Researcher: How does a nanobody grip a site where positive charges lie among greasy side chains and exposed backbone? The target is an archaeal DNA ligase D 3'-phosphoesterase domain-containing protein.

Target: MKSKFVIHEHFSKRKHFDFRFEVGDHLESYAIPKEFPIDSTKRLAVFVGLRPLSALTFEGIIEEGSYGAGKIVIWDSGDIEFSENTDKKKHFILYGNKIKGEFSMINFKDKNWLLSKKD

Starting nanobody: QVQLQESGGGLVQPGGSLRLSCAASGDFSSIKEVGWYRQAPGHQRELVAVKDPAFPPVYTESVKGRFTISRDNARKMVYLQMNSLKPEDTAVYYCNAESREISEDSVDIDEYWGQGTQVTVSS

Co-folded model of the target and the binder:
Amino acid sequence: MKSKFVIHEHFSKRKHFDFRFEVGDHLESYAIPKEFPIDSTKRLAVFVGLRPLSALTFEGIIEEGSYGAGKIVIWDSGDIEFSENTDKKKHFILYGNKIKGEFSMINFKDKNWLLSKKD
Amino acid sequence: QVQLQESGGGLVQPGGSLRLSCAASGDFSSIKEVGWYRQAPGHQRELVAVKDPAFPPVYTESVKGRFTISRDNARKMVYLQMNSLKPEDTAVYYCNAESREISEDSVDIDEYWGQGTQVTVSS
């Protein structure tokens, strides 16, 4: 089944990426402190909760005085196709403009996941 | 450090309304996500509503259109307006807040919970 994803670049006090993808009628959101992986390098992805589907196309500025103040832009977006999506493992294909290919996420502690590109 | 205290629970008839309040003390400006959860006897705690500053709220399906979460940063308050209450909404309601520290190679999450406030909708 094909769903949508977005990778946001968040220009805040600590620049990071947010990886968000559709599960049912919401998005799951993962904060990635380093760059989104383009090879088998493992990257920390931390589950940070749910977001509404409207976040798939969001770009904007969060005002000063709120947590996460700064600029949010879409770094990449497209289709995501899961072959596995459980609480412990995710395997999926990304069909983005920048990011393409097969990826895995493995939960290793609480909200912490390791994200990497396969192959 | 943040401390949360809920109020506004009580006994109400079906179809009635309640407004839950959650007062925060401490560094509320460090809080990114706020939410409401509920737990009925014999059930797991479940999400009711969550709000991130950048996005519209997310609600669990059973409360969509009936409940509204809101946040007042100046007063350090989180609210849950509950309309058209049903016996199935009977639960202890907990206010939740999450702060986040992102560094070069980590994301540290601190969660804060209130003590809970009982909502009882008579059958």
């Amino acid at each position: 089944m094909k769903s949508k994803f977005v990778i946001h670049e968040h220009f805040s006090k600590r620049k990071h990426f947010d990886f968000r993808f559709e599960v049912g009628d919401h998005l799951e959101s993962y904060a990635i402190p380093k760059e989104f992986p383009i090879d088998s390098t493992k990257r920390l992805a931390v589950f940070v909760g749910l977001r509404p589907l409207s976040a798939l196309t969001f770009e904007g500025i969060i005002e000063e005085g709120s947590y996460g103040a700064g600029k949010i832009v879409i770094w990449d977006s497209g289709d995501i196709e899961f072959s596995e999506n459980t609480d412990k493992k995710k395997h999926f294909i990304l069909y983005g403009n920048k990011i393409k290919g097969e990826f895995s996420m493995i939960n290793f502690k609480d909200k912490n996941w390791l994200l990497s590109k396969k192959d | 450090q943040v401390q949360l205290q809920e109020s506004g629970g009580g006994l109400v008839q079906p179809g009635g309304s309640l407004r839950l309040s959650c007062a925060a003390s401490g560094d509320f400006s460090s809080i990114k996500e706020v939410g409401w959860y509920r737990q009925a006897p014999g059930h797991q705690r479940e999400l009711v509503a969550v709000k991130d500053p950048a996005f519209p709220p997310v609600y669990t399906e059973s409360v969509k259109g009936r409940f509204t979460i809101s946040r007042d940063n100046a007063r350090k308050m989180v609210y849950l307006q509950m309309n058209s209450l049903k016996p199935e909404d009977t639960a202890v309601y907990y206010c939740n807040a999450e702060s986040r520290e992102i560094s070069e190679d980590s994301v540290d999450i601190d969660e804060y919970w209130g003590q809970g406030t009982q909502v009882t909708v008579s059958s």

Modeller: Every structure and binding effect here is computed, a judgement drawn from predicted interfaces rather than measurements. Numbering is sequential along each chain, not by an antibody scheme. Mutated residues are the binder's, and the partners they touch are the target's. Each round builds on the template, the best design so far.

Researcher: Tell me whether predicted affinity improves with tyrosine in place of Phe55 and glutamate in place of Ile109. Phe55, in CDR2, nestles against target Arg20, Arg51, Pro52, Ala55 and Phe58; Ile109, in CDR3, against Val46.

Modeller: No, predicted affinity drops sharply, and no reliable pose emerges. Burying a hydroxyl or a charge could be costly, but either mutation might be responsible.

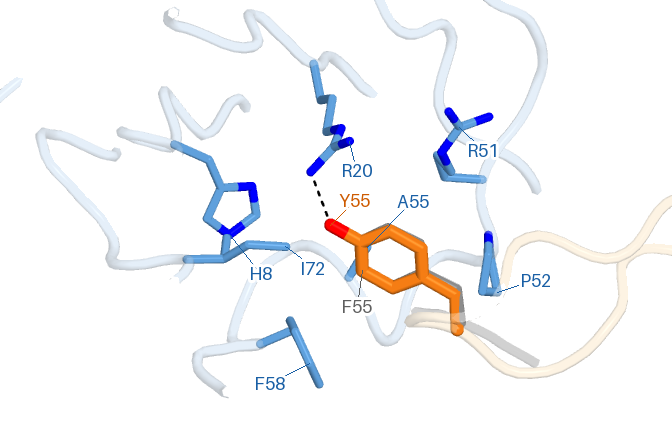
Tyrosine in place of Phe55 near target Arg20, Arg51 and Phe58, with the old side chain gray, the new orange and target residues blue. The close-ups each come from a single predicted structure, whose polar contacts are dashed; only those that persist from model to model count as bonds in the text.

Researcher: Would the modelled grip loosen with asparagine in place of Pro53 and glutamine in place of Arg100? Pro53, in CDR2, grazes Tyr67. Arg100, in CDR3, touches and hydrogen-bonds to Val48 and Tyr67, close to target Arg51.

Modeller: No, the modelled grip tightens, and this becomes the template. Asn53 hydrogen-bonds to Tyr67's backbone, while Gln100 keeps Tyr67 but releases Val48. The added bond, less repulsion from Arg51, or both may explain it.

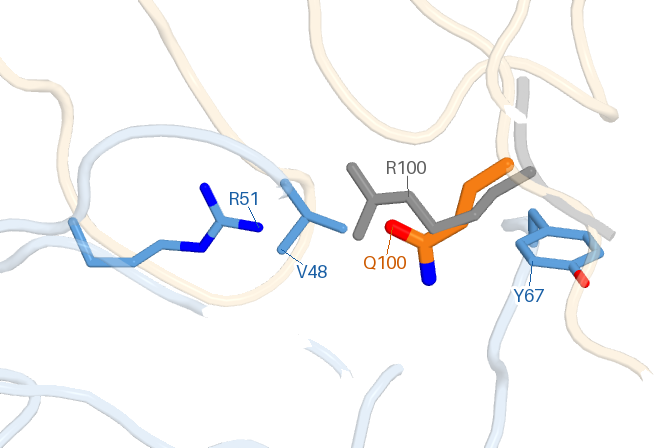
Glutamine in place of Arg100, with target Val48, Arg51 and Tyr67.

Researcher: Describe the predicted change with asparagine in place of Lys32 and aspartate in place of Glu111. Lys32, in CDR1, rests on Tyr67 near Arg51; Glu111, in CDR3, salt-bridges target Lys111.

Modeller: Predicted affinity rises, and both mutations carry forward. Asn32 still rests on Tyr67, and Asp111 retains the bridge. Removing another positive charge near Arg51 is a plausible reason, though it isn't isolated.

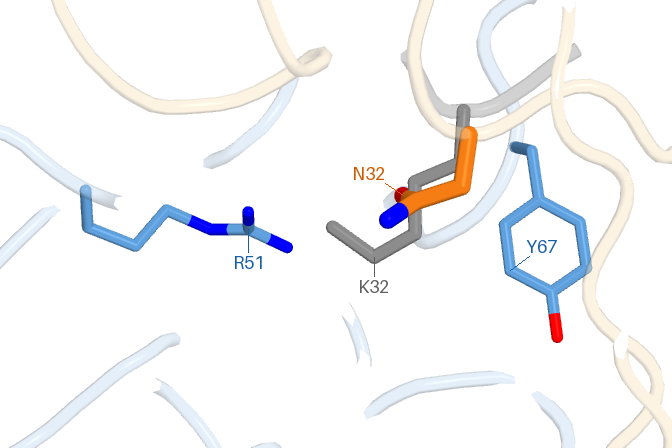
Asparagine in place of Lys32, with target Arg51 and Tyr67.

Researcher: True or false: alanine in place of Ile102, which lies in CDR3 against Arg14 and His16, strengthens predicted binding.

Modeller: False; predicted binding weakens. Ala102 keeps Arg14 and makes a backbone hydrogen bond to Tyr67, but loses His16. The larger nonpolar side chain probably fills this space better.

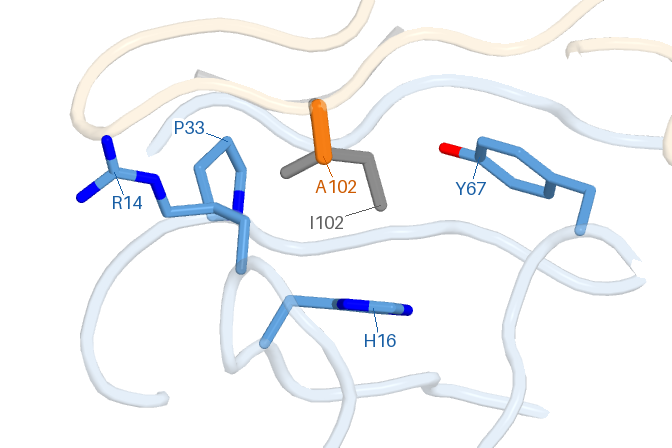
Alanine in place of Ile102, with target Arg14, His16 and Tyr67.

Researcher: Does computed affinity improve with serine in place of Asn53 and isoleucine in place of Glu104? Asn53 bonds to Tyr67's backbone; Glu104, in CDR3, skims Arg14, Pro33 and Lys34.

Modeller: No, computed affinity drops, so the template stands. Ser53 keeps the bond and Ile104 remains peripheral, while binder Val107 slips off Ala31. These contacts don't clearly explain the drop.

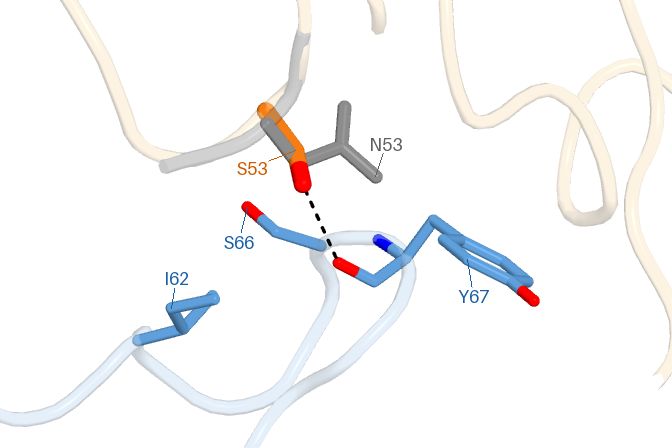
Serine in place of Asn53, with target Ile62, Ser66 and Tyr67.

Researcher: Would the design be expected to lose grip with leucine in place of Pro56 and glutamine in place of Val107? Pro56, in CDR2, meets Pro52; Val107, in CDR3, covers Ala31, Pro33 and Val46.

Modeller: Yes, its expected grip loosens greatly. Leu56 only brushes Pro52 and Ser54. Gln107 shifts to Leu44, Val46 and Asn112, and binder Ile102 leaves Arg14 and His16. Either loop's disturbed fit could be the cause.

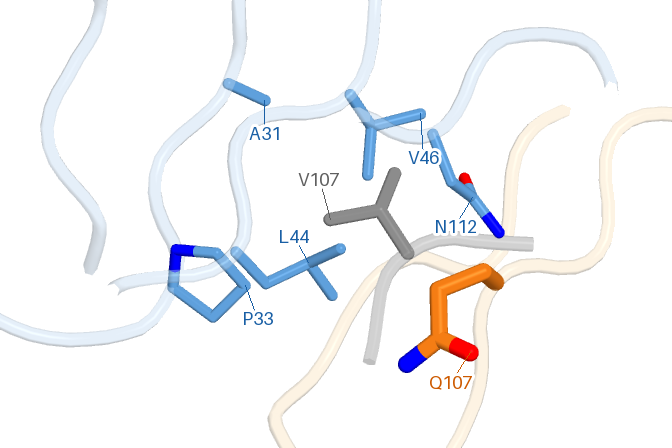
Glutamine in place of Val107, with target Pro33, Leu44, Val46 and Asn112.

Researcher: What happens to predicted affinity with arginine in place of Ser29 and isoleucine in place of Ala54? Ser29, in CDR1, hardly reaches Tyr67; Ala54, in CDR2, touches Ile62.

Modeller: Predicted affinity holds about steady, and the template stays. Arg29 remains marginal, while Ile54 reaches Phe58 as well as Ile62. There seems to be room here, without an evident reward for filling it.

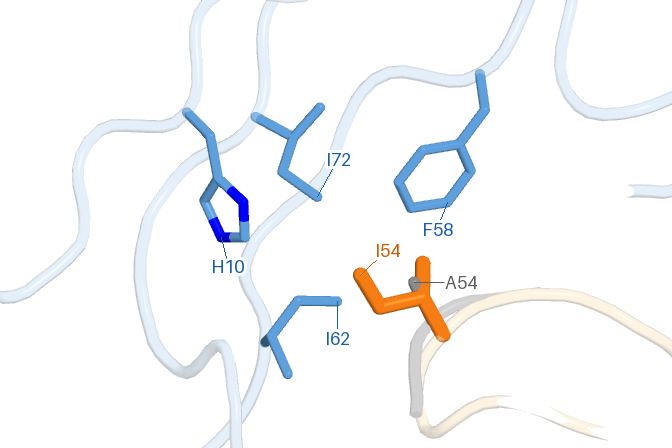
Isoleucine in place of Ala54, with target Phe58 and Ile62.

Researcher: True or false: modelled binding strengthens with arginine in place of Glu101 and proline in place of Val107. Glu101, in CDR3, grazes Tyr67; Val107 sits on Ala31, Pro33 and Val46.

Modeller: False; modelled binding gets much weaker. Pro107 moves onto Leu44 and Val46, and binder Ile102 loses Arg14, which Arg101 now brushes. Proline may distort the loop, or the added positive charge may be unwelcome.

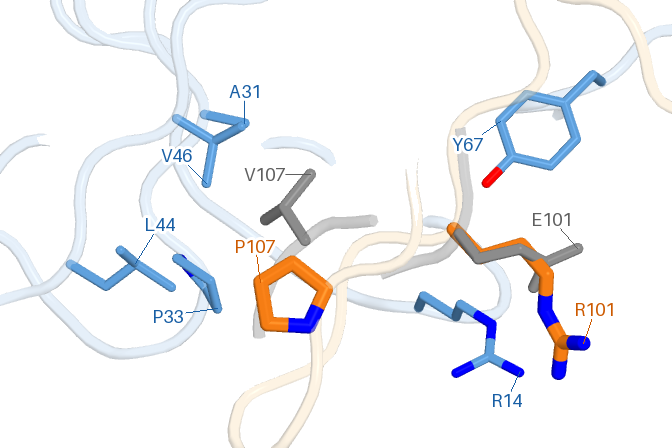
Proline in place of Val107 and arginine in place of Glu101, with target Arg14, Leu44, Val46 and Tyr67.

Researcher: Tell me whether predicted affinity improves with phenylalanine in place of Ser30 and tyrosine in place of Asp52. Ser30, in CDR1, skims Tyr67; Asp52, in CDR2, salt-bridges Arg51.

Modeller: No, predicted affinity drops. Phe30 stays peripheral, Tyr52 touches Arg51 without a bridge, and binder Gln100 trades Tyr67 for Val48. The lost charge pair is a likely contributor.

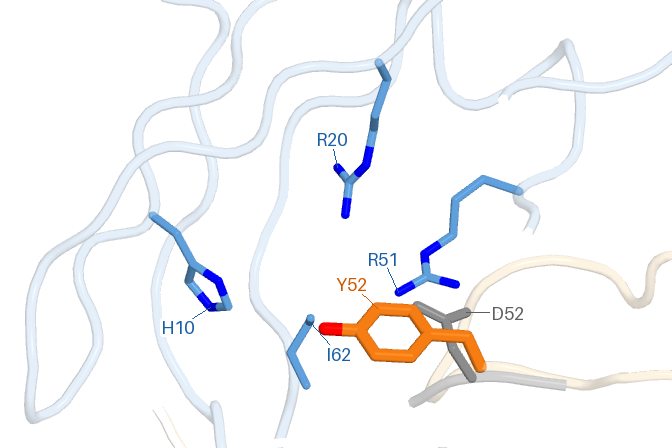
Tyrosine in place of Asp52, with target Arg20, Arg51 and Ile62.

Researcher: Would restoring lysine in place of Asn32 and proline in place of Asn53 loosen the computed grip? One asparagine rests on Tyr67; the other bonds to its backbone.

Modeller: Yes, the computed grip loosens substantially. Lys32 again puts positive charge near Arg51, and Pro53 cannot donate the hydrogen bond. With Gln100 and Asp111 still present, at least one of these asparagines appears to matter.

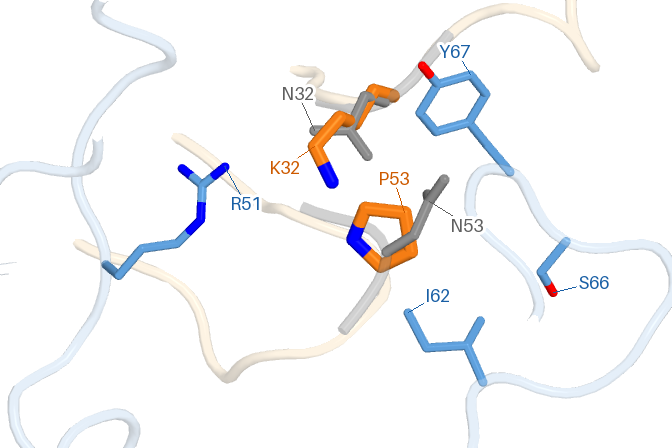
Lysine in place of Asn32 and proline in place of Asn53, with target Arg51 and Tyr67.

Researcher: Describe the predicted effect of glutamate in place of Asp52, which bridges to Arg51, and alanine in place of Phe55, which fills the hollow by Pro52 and Phe58.

Modeller: Predicted affinity falls steeply, leaving no trustworthy pose. Glutamate preserves the charge, so I suspect the emptied hollow, although its longer reach could also hurt.

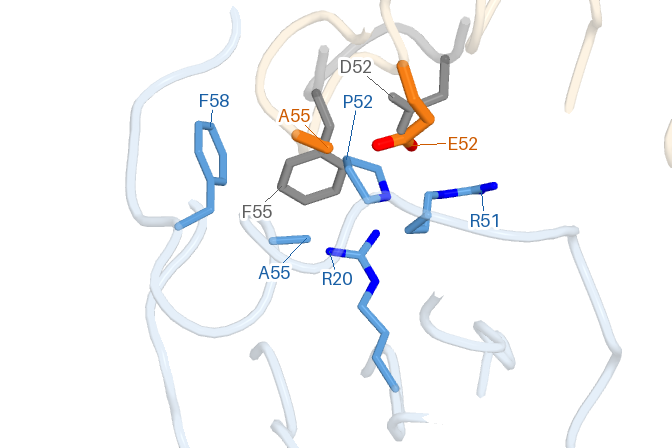
Alanine in place of Phe55 and glutamate in place of Asp52, with target Arg20, Arg51 and Phe58.

Researcher: True or false: predicted binding strengthens with serine in place of Glu33, a CDR1 residue salt-bridged to Arg51, and serine in place of Phe55 in that same hollow.

Modeller: False; predicted binding is far weaker, again without a dependable pose. Serine is probably too small and polar for the hollow, but the other mutation may contribute.

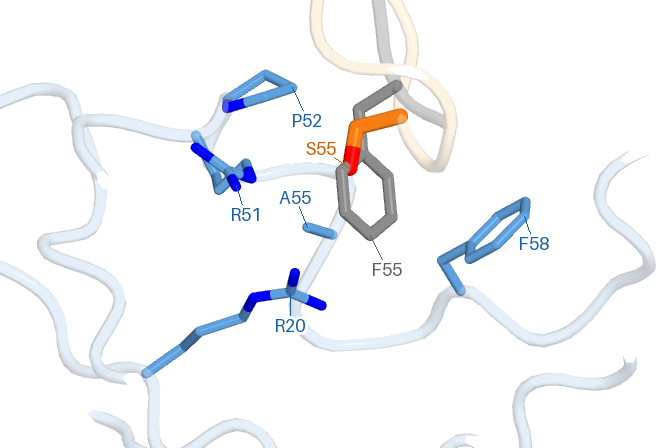
Serine in place of Phe55, with target Arg20, Arg51 and Phe58.

Researcher: Does asparagine in place of Glu33, that Arg51 salt-bridge partner, improve computed affinity on its own?

Modeller: Yes, computed affinity improves, giving a new template. Asn33 hydrogen-bonds to Arg51 and Val48's backbone. Binder framework residue Asn73 gains a bond to Ser66, while Val107 leaves Ala31. An amide both donates and accepts hydrogen bonds, which apparently suits this spot better than a second acid beside Arg51.

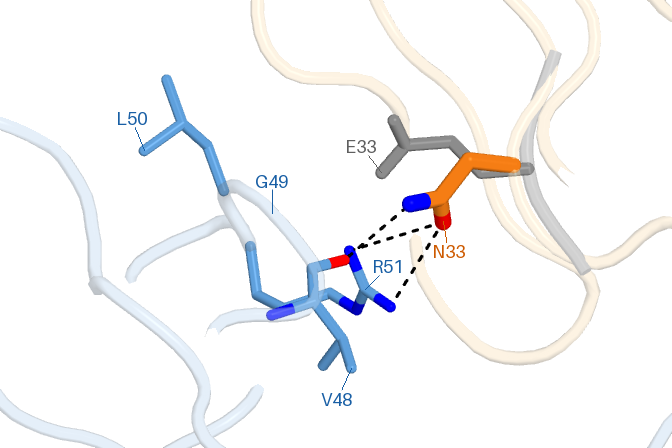
Asparagine in place of Glu33, with target Val48 and Arg51.

Researcher: Would arginine in place of Val107, now against Pro33 and Val46, loosen the modelled grip?

Modeller: Yes, the modelled grip loosens dramatically. Arg107 merely grazes Leu44 and Asn112, and binder Ile102 loses His16. Like glutamine and proline, arginine abandons Pro33, suggesting that valine's compact, greasy shape helps seat CDR3.

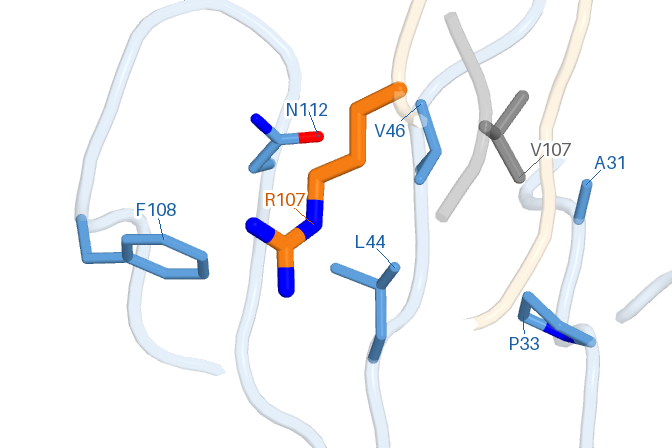
Arginine in place of Val107, with target Pro33, Leu44, Val46 and Asn112.

Researcher: How does predicted affinity respond to methionine in place of Phe55, in its hollow, and aspartate in place of Ser103, a CDR3 residue brushing Arg14 and Pro33?

Modeller: Predicted affinity is essentially level, so neither is kept. Met55 preserves phenylalanine's contacts, and Asp103 salt-bridges Arg14. The hollow may need nonpolar bulk more than a ring, though the bridge could mask a loss.

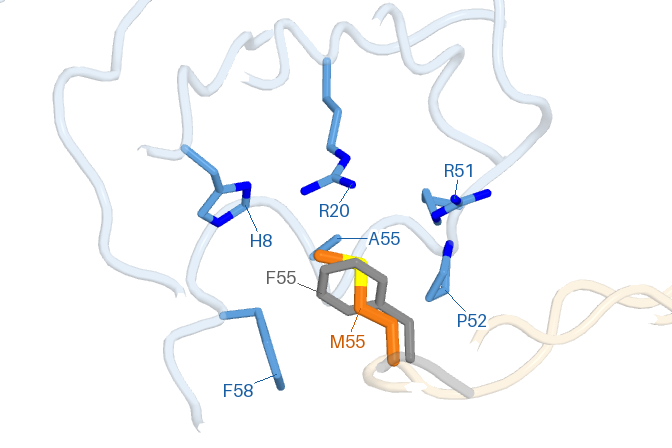
Methionine in place of Phe55, with target Arg20, Arg51, Pro52 and Phe58.

Researcher: Which design is best overall?

Modeller: The template carrying Asn32, Asn33, Asn53, Gln100 and Asp111. It has a confidently modelled interface and is predicted to bind far better than the start.

Final nanobody: QVQLQESGGGLVQPGGSLRLSCAASGDFSSINNVGWYRQAPGHQRELVAVKDNAFPPVYTESVKGRFTISRDNARKMVYLQMNSLKPEDTAVYYCNAESQEISEDSVDIDDYWGQGTQVTVSS

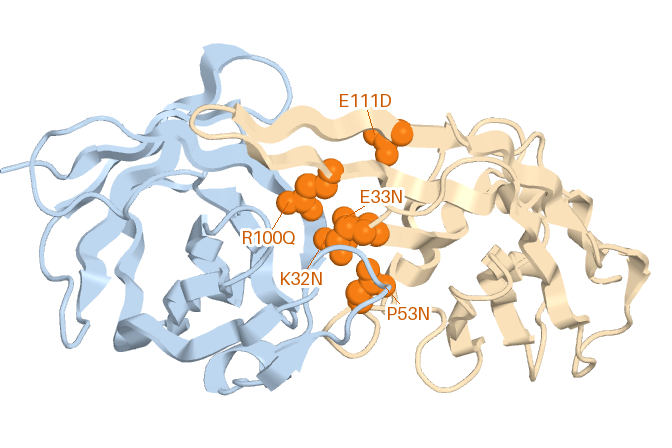
The final complex, with the target pale blue, the binder pale orange and side chains differing from the start as orange spheres.

Researcher: What does this target want from a binder?

Modeller: The predictions favor nonpolar anchors: Phe55, or perhaps methionine, by target Pro52 and Phe58; Ile102 against Arg14 and His16; and Val107 on Pro33 and Val46. Around target Arg51 and Tyr67, they favor one acid, Asp52, with neutral amides at binder positions 32, 33, 53 and 100. Binder Glu98 and Asp111 pair with target Lys111 in the best design, though their worth is not isolated.

The predictions argue against positive charge near Arg51, small or polar replacements for the anchors, and proline at binder position 107. Several of these lessons rest on paired mutations and remain tentative.